A tyrosine on a helix of the ribonuclease P protein component, our target, sits among the hydrophobic side chains of a 63-residue, two-helix minibinder. Nothing here is measured: both structures and outcomes are computed predictions.

Target sequence: MNSWREARLRKHADYQSVYAASRKQFSASMTYFCRVRPADAPPVLPSAAIPRVGLTAGRVMGKAVERNRIKRRMREAVREHLQLLPGCVDVVLHPRKSVMTMEFTALSREVAEIFAKIAARIEREGVDALRAEQERQLAEPRKPWPGRARKPTPQKQAKP

Starting binder: PPLSREEQWERLMNTMLAFFEPHGRAMAAAEAAGDKEAQRRLDRAWEDFMDVMLYVMEQIYQQ

Predicted complex (target, then binder):
């Protein structure tokens, strides 16, 4: 049974909504974005809601064989850890080329850490507060990081 | 001076969002009209655009 199929983020409009409502986040091997779905999202009760995960692996990742290997490794890692995500969340993952050749155990752990961070933030801050922040961000022109991130001096060596 | 990596990421994200808004309007209009050819063209445009954006993301990361 392919249970993760229902947890795929498929529509371009849903990808757009994730990008618009969030800021980029980095891990060692991928960039990721997430949003909490709006309260008026399609008829899914919170207890029946499932998380949705989108993968992007474009031609920059290599030839078809290479891209298929990255996609398979990512799908397997996501399937192993999908239960860590609360049902109200949409996530987009952008793997880098290193995913093709890294140890699968390390890839799997990285995905688990990403999902755990997302879940912990939602639990700590609360769904309603995150939705309000996302709505405020959508209503305004794109801005620098919140707080004092607008200073002209570049940040220290944070990962891209 | 050259753009910092953070400034490059900001410009990349602004470029993506500037594409997404009119693309979403065009897709909604094509769906409302039942125009399957326009929907296919818009799907291909999304994919081609995202290939370029993913390439630029990788270049920023590697620099």
């Amino acid at each position: 049974m392919n249970s993760w199929r229902e947890a795929r983020l498929r529509k371009h409009a849903d990808y757009q909504s994730v990008y618009a409502a969030s800021r980029k986040q980095f891990s060692a091997s991928m960039t990721y974005f997430c949003r909490v779905r709006p309260a008026d999202a399609p008829p899914v009760l919170p207890s029946a809601a499932i998380p949705r995960v989108g993968l992007t692996a474009g031609r920059v990742m290599g030839k078809a064989v290479e891209r298929n290997r990255i996609k398979r490794r990512m799908r397997e890692a996501v399937r192993e850890h999908l239960q860590l995500l609360p049902g109200c969340v949409d996530v987009v993952l952008h793997p880098r080329k290193s995913v093709m050749t890294m140890e699968f155990t390390a890839l799997s752990r990285e995905v688990a850490e990403i999902f755990a961070k997302i879940a912990a933030r939602i639990e700590r801050e609360g769904v309603d507060a995150l939705r309000a922040e996302q709505e405020r961000q959508l209503a305004e022109p794109r801005k620098p990081w919140p707080g004092r991130a607008r200073k002209p001096t570049p940040q220290k060596q944070a990962k891209p | 001076p050259p753009l910092s990596r953070e400034e490059q990421w900001e410009r990349l994200m602004n470029t993506m969002l500037a594409f997404f808004e009119p693309h979403g309007r065009a897709m909604a209009a094509a769906e409302a009209a039942g125009d399957k050819e326009a929907q296919r063209r818009l799907d291909r445009a999304w994919e081609d655009f995202m290939d370029v954006m993913l390439y630029v993301m990788e270049q920023i990361y590697q620099q």

That residue, target Tyr19, meets binder Met16, Leu17 and Phe20 from helix 1 and Met50 from helix 2. Basic target residues, including Lys24, Arg59 and Arg96, also line the site. Each design edits the current lead, initially the starting binder, and edits carry forward only when they produce a new lead.

## Design 1: E58R

Binder Glu58, in helix 2, grazes target Val60 and Arg96. Binding-wise, the E58R variant is predicted to be impaired. It has no reliable placement, so repulsion between the new arginine and target Arg96 is only a guess.

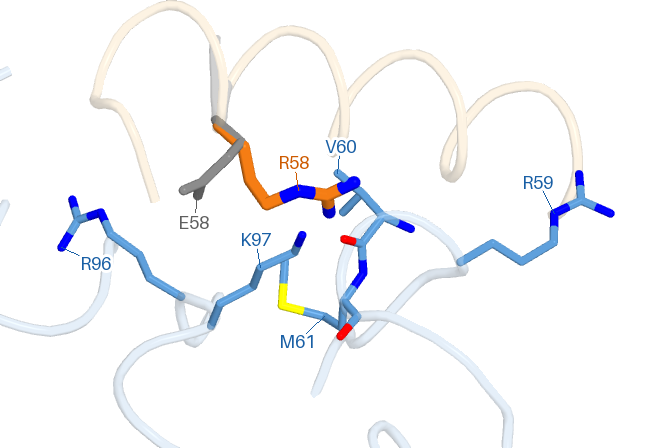
E58R overlaid on the earlier pose near target Val60 and Arg96, with the old side chain gray, the new one orange and target residues blue. Dashes in these pictures mark polar contacts in a single prediction; some don't hold up in repeat predictions, and the text doesn't count them.

## Design 2: N14H/Q62N

Binder Asn14, in helix 1, brushes target Arg142, while binder Gln62, in helix 2, has no regular partner. As a result of N14H/Q62N, predicted affinity increases, and this becomes the current lead. Binder His14 rests against target Arg142, which gains a salt bridge to binder Glu10. The new asparagine remains unengaged, so the histidine ring is the likelier contributor, though neither edit is isolated.

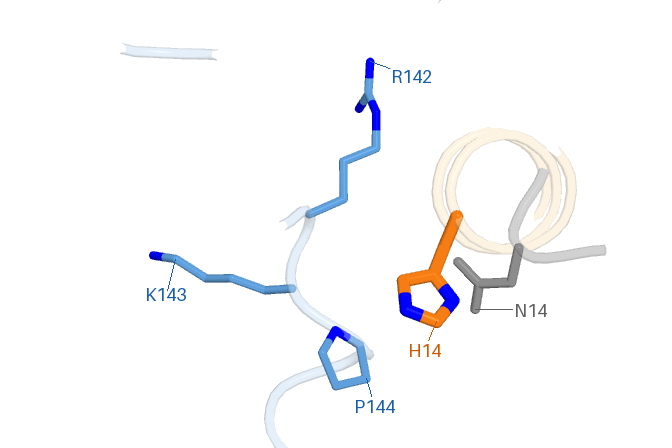
N14H beside target Arg142, Lys143 and Pro144.

## Design 3: M13W/D51W

Binder Met13, in helix 1, touches target Tyr19, Phe33 and Arg142. Binder Asp51, in helix 2, holds target Arg59 through a salt bridge and a backbone hydrogen bond. The M13W/D51W variant looks like a far worse binder than the current lead in the prediction. No dependable pose emerges. Tryptophan cannot replace the charge pair, and added bulk may crowd either site.

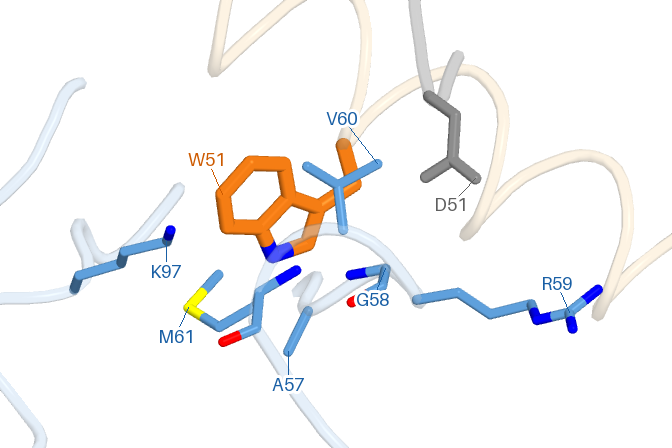
D51W with target Gly58, Arg59 and Val60.

## Design 4: M16F

Binder Met16, in helix 1, lies against target Tyr19. In modelled binding, the M16F variant is impaired. The phenylalanine keeps no lasting contact, suggesting that a rigid ring cannot fit against the tyrosine as flexible methionine does.

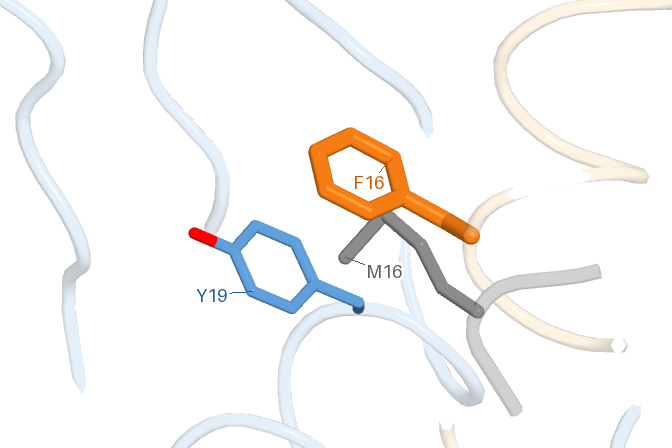
M16F and target Tyr19.

## Design 5: W9E/E10H

In helix 1, binder Trp9 covers target Lys24 and Phe26, and binder Glu10 forms salt bridges with target Arg23 and Arg142. With W9E/E10H, computed affinity decreases sharply. Binder Glu9 retains only target Lys24, while binder His10 touches target Trp145 and hydrogen-bonds to the Lys143 backbone. Further contacts form with target Trp145, but they apparently cannot repay the lost aromatic packing and charge pairs.

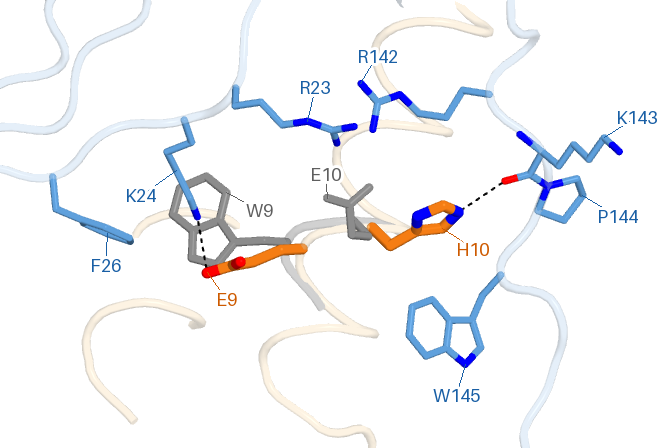
W9E/E10H among target Lys24, Phe26, Arg142 and Trp145.

## Design 6: E7D/F20Y

In helix 1, binder Glu7 meets target Trp145, and binder Phe20 meets target Gln16 and Tyr19. The E7D/F20Y variant is predicted to be a worse binder than the current lead. Both replacements keep their partners, leaving no obvious local explanation. Elsewhere, binder His14 gains target Lys143, but binder Met13 and Met50 lose target Arg142 and Tyr19, respectively, perhaps reflecting a shifted fit.

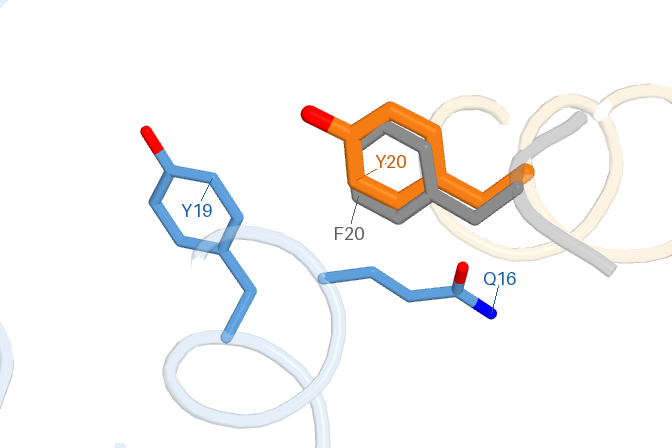
F20Y beside target Gln16 and Tyr19.

## Design 7: W46R

Binder Trp46, in helix 2, sits against target His12 and Tyr15. Binding-wise, W46R is expected to impair the design. The arginine hydrogen-bonds to target His12 but misses Tyr15, and binder Asp43 loses its contact with that histidine. A broad aromatic face probably suits these rings better than a charged chain.

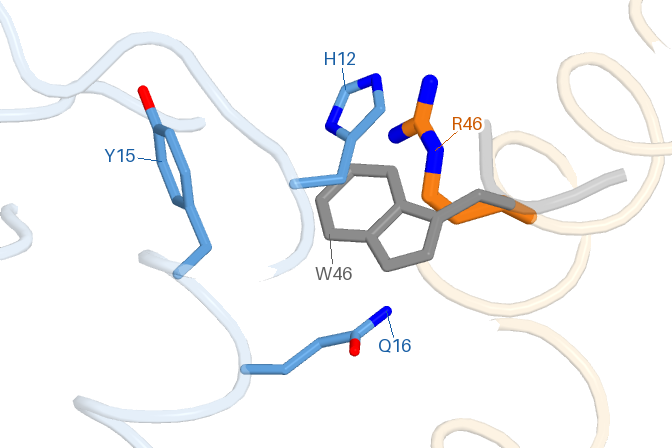
W46R with target His12, Tyr15 and Gln16.

## Design 8: M13Y

Binder Met13 nestles among target Tyr19, Phe33 and Arg142. After M13Y, predicted affinity roughly holds, and the edit is not kept. The tyrosine touches target Arg23 and Phe33 and hydrogen-bonds to the backbone of target Ser22 and Lys24. These gains plausibly offset lost packing, since neither it nor binder Leu17 now lies against target Tyr19.

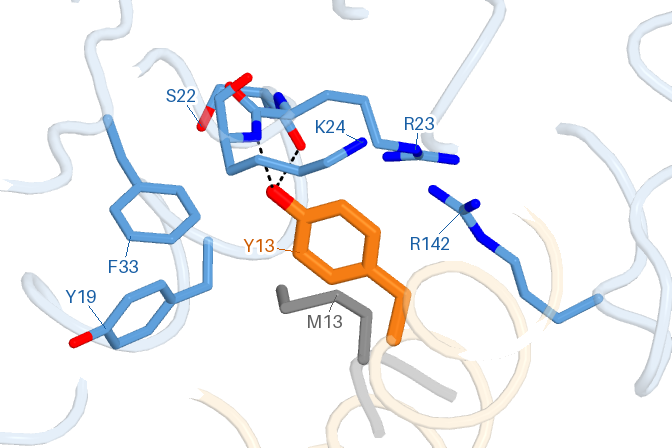
M13Y among target Tyr19, Ser22, Lys24 and Phe33.

## Design 9: E6W/D51W

Binder Glu6, in helix 1, pairs with target Arg23 and Lys24, as binder Asp51 does with target Arg59. As modelled, the E6W/D51W variant looks like a much worse binder than the current lead. Its placement is uncertain. Removing acids that face basic residues is a likely cause, but the blame cannot be divided.

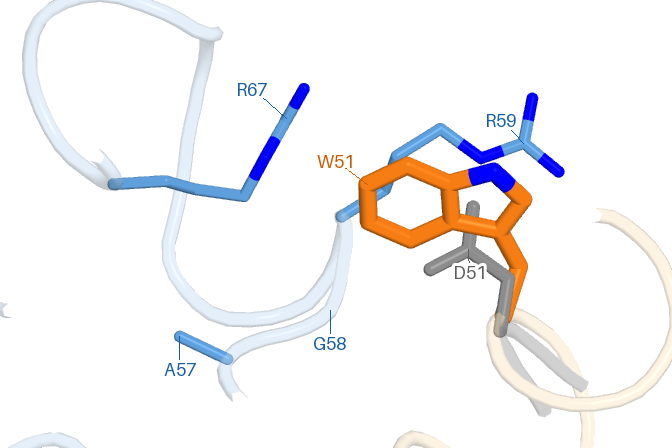
D51W overlaid on the earlier pose near target Arg59 and Arg67.

## Design 10: L17F/Y61N

Binder Leu17, in helix 1, contacts target Tyr19, Ala20 and Arg142. Binder Tyr61, in helix 2, leans on target Arg96 and hydrogen-bonds to it. Predicted binding is impaired in the L17F/Y61N variant. The phenylalanine keeps the same partners, but binder Glu10 and Met13 lose target Arg142, and the asparagine only skims target Phe26, Thr31 and Arg96. Crowding at the first site or short reach at the second could be responsible.

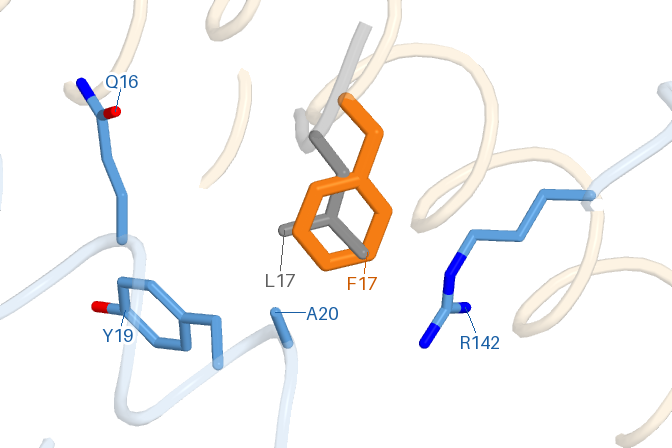
L17F with target Tyr19, Ala20 and Arg142.

## Design 11: E6N/M16R

Binder Glu6 bridges to target Arg23 and Lys24, while binder Met16 touches target Tyr19. As a result of E6N/M16R, expected affinity falls steeply. There is no trustworthy pose to inspect. Losing an acid and adding an arginine may both be costly against such a basic target.

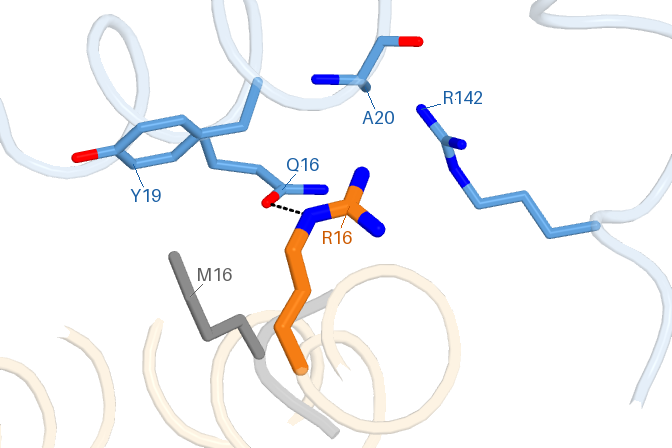
M16R near target Gln16, Tyr19 and Arg142.

## Design 12: Y61L

Binder Tyr61 offers target Arg96 both packing and a hydrogen bond. The Y61L variant looks like a better binder in the prediction and becomes the current lead. The leucine fits against target Phe26 and Arg96. That arginine now forms a salt bridge with binder Glu58 and a hydrogen bond with binder Asn62, and the glutamate also reaches target Met61. A smaller hydrophobe seems to leave room for these polar partners.

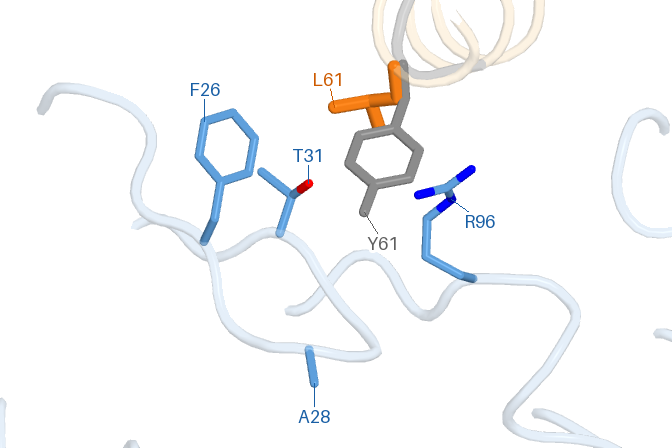
Y61L among target Phe26, Thr31 and Arg96.

## Design 13: E6Y/F20E

Binder Glu6 now pairs with target Lys24, and binder Phe20 rests on target Gln16 and Tyr19. Binding-wise, the E6Y/F20E variant is predicted to be severely impaired. It finds no convincing pose. Possible costs are the missing salt bridge and a charge placed where a hydrophobic ring sat.

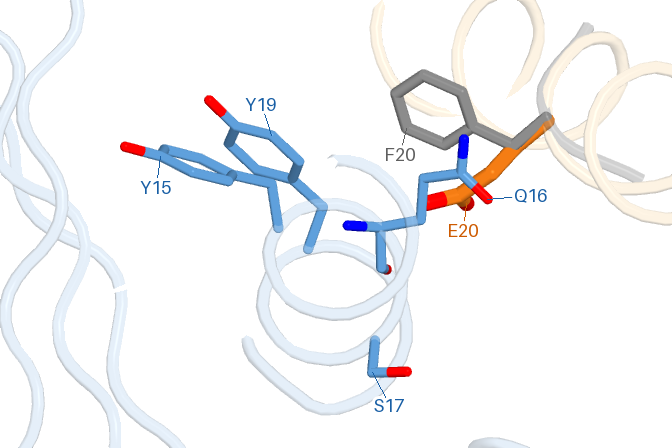
F20E overlaid on the earlier pose beside target Gln16 and Tyr19.

## Design 14: F20H/E58D

Binder Phe20 contacts target Gln16 and Tyr19, while binder Glu58 lies along target Val60 and Met61 and bridges to Arg96. With F20H/E58D, modelled affinity decreases greatly. The histidine keeps only target Gln16, the aspartate has no stable partner, and binder Leu61 loses target Arg96. The shorter acid probably lacks reach, and the more polar ring may suit target Tyr19 poorly.

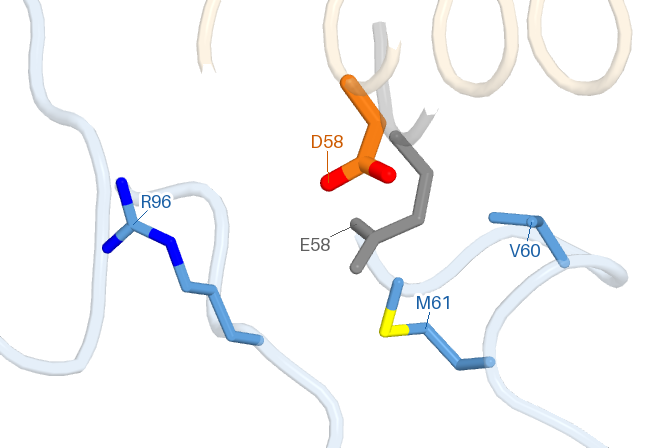
E58D with target Val60, Met61 and Arg96.

## Design 15: F20M/D48E

Binder Phe20 sits on target Gln16 and Tyr19, and binder Asp48, in helix 2, only grazes target Arg59. The F20M/D48E variant is computed to be a better binder and becomes the current lead. The methionine keeps both partners, while the glutamate has no persistent contact. Binder His23 gains target His12, although binder Met50 and Glu58 lose target Tyr19 and Met61, respectively. Methionine's flexibility may help helix 1 settle, but neither edit is tested alone.

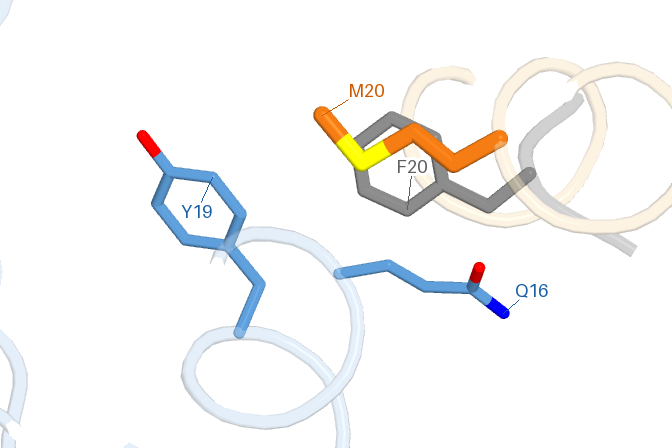
F20M beside target Gln16 and Tyr19.

## Design 16: L54V/Y55W

In helix 2, binder Leu54 meets target Thr56 and His94, and binder Tyr55 meets target Val60. Predicted binding is essentially unchanged in the L54V/Y55W variant, so the current lead stays. The valine makes only glancing contacts and the tryptophan none that last. Binder Glu58 loses target Val60, while binder Met50 regains target Tyr19. The contacts do not readily explain this tolerance.

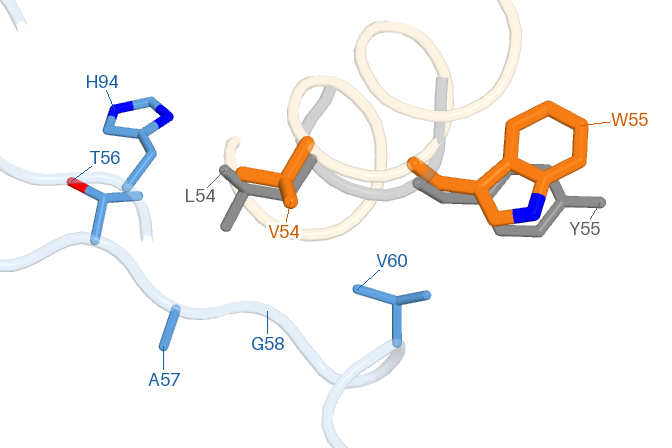
L54V/Y55W near target Thr56, Val60 and His94.

## Design 17: N62Q

Binder Asn62 hydrogen-bonds to target Arg96. After N62Q, which restores the starting residue, computed affinity about holds, and asparagine is retained. The glutamine disengages, and binder Glu58 loses its salt bridge to target Arg96. Those polar links therefore seem dispensable in this background.

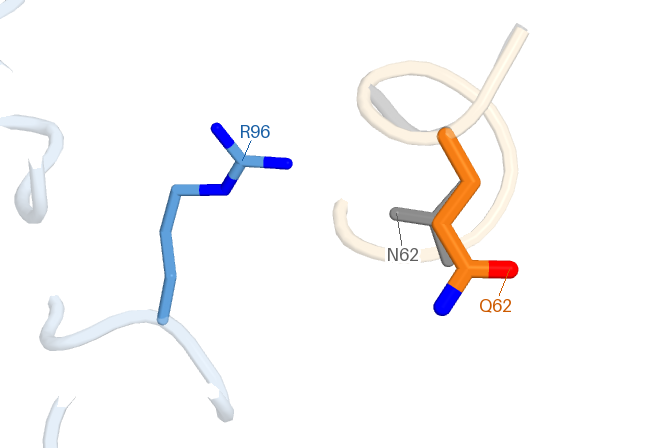
N62Q and target Arg96.

## Design 18: P1Y/M27P

Binder Pro1, in the opening loop, touches target Arg150, whereas binder Met27, in helix 1, has no consistent target partner. The P1Y/M27P variant is predicted to be a far worse binder than the current lead. No reliable complex appears. Proline lacks the backbone NH that helices use and may disrupt helix 1, though the terminal edit could also contribute.

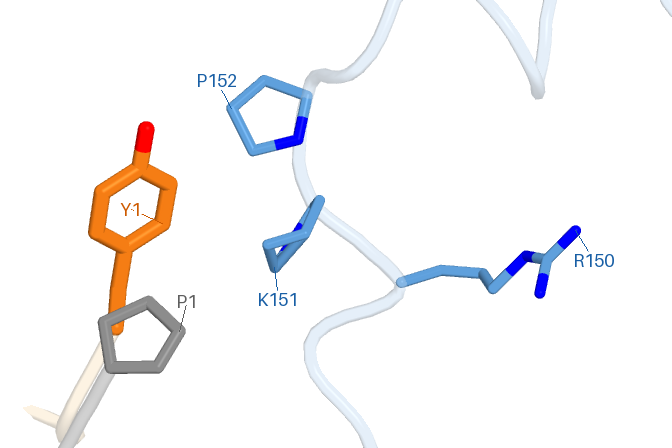
P1Y near target Arg150, Lys151 and Pro152.

## Design 19: L17F/L61D

Binder Leu17 lies against target Tyr19, Ala20 and Arg142, and binder Leu61 against target Phe26 and Arg96. Binding-wise, the L17F/L61D variant is expected to be heavily impaired. Its pose is unresolved. Aspartate may suit target Phe26 poorly despite the nearby arginine, and the larger ring at binder position 17 may add strain.

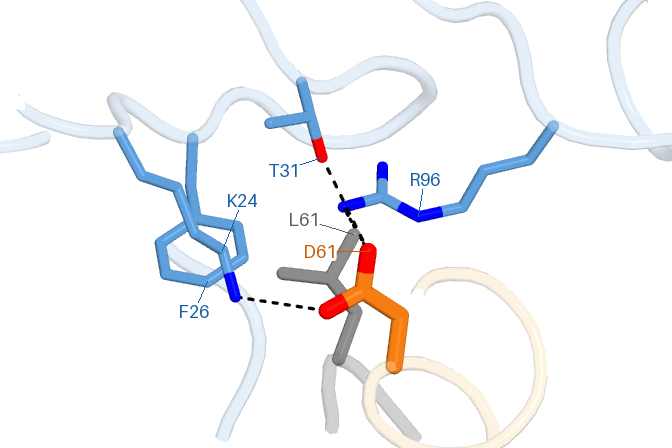
L61D among target Lys24, Phe26, Thr31 and Arg96.

## The final design

Design 15 is the best overall. It carries N14H/F20M/D48E/Y61L/Q62N and is predicted to bind far better than the start, with a confidently modelled interface.

Final binder: PPLSREEQWERLMHTMLAFMEPHGRAMAAAEAAGDKEAQRRLDRAWEEFMDVMLYVMEQILNQ

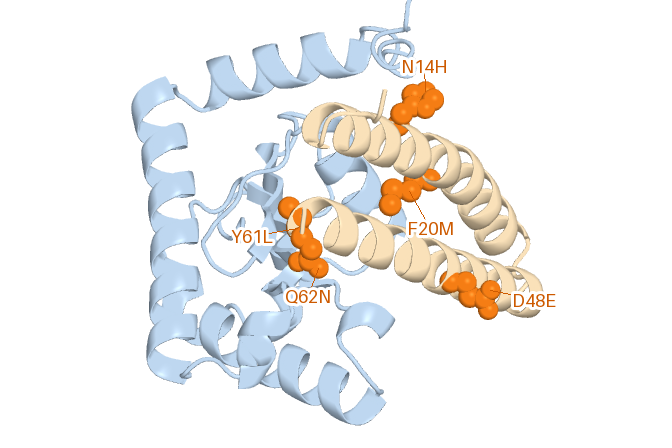
The final complex, with the target pale blue, the binder pale orange and side chains that differ from the start as orange spheres.

## What this target wants

The predictions favor nonaromatic hydrophobes around target Tyr19, supplied by binder Met13, Met16, Leu17 and Met20. Phenylalanine at binder position 16 is disfavored, although tyrosine at 13 is tolerated. Single edits also support binder Trp46 against target His12 and Tyr15, and binder Leu61 against target Phe26 and Arg96. Support for binder Trp9, His14, Leu17 and Met20 comes only from paired edits.

Acids facing the target's basic residues are favored too: binder Glu6, Asp51 and Glu58 meet target Lys24, Arg59 and Arg96, respectively. Only the last is edited alone, and avoiding positive charge there may matter more than the salt bridge itself. Binder positions 54, 55 and 62 accept the conservative changes tried.

The predictions argue against trading those acids for aromatics or arginine, putting charged or small polar side chains in the hydrophobic positions and, more tentatively, placing proline within helix 1.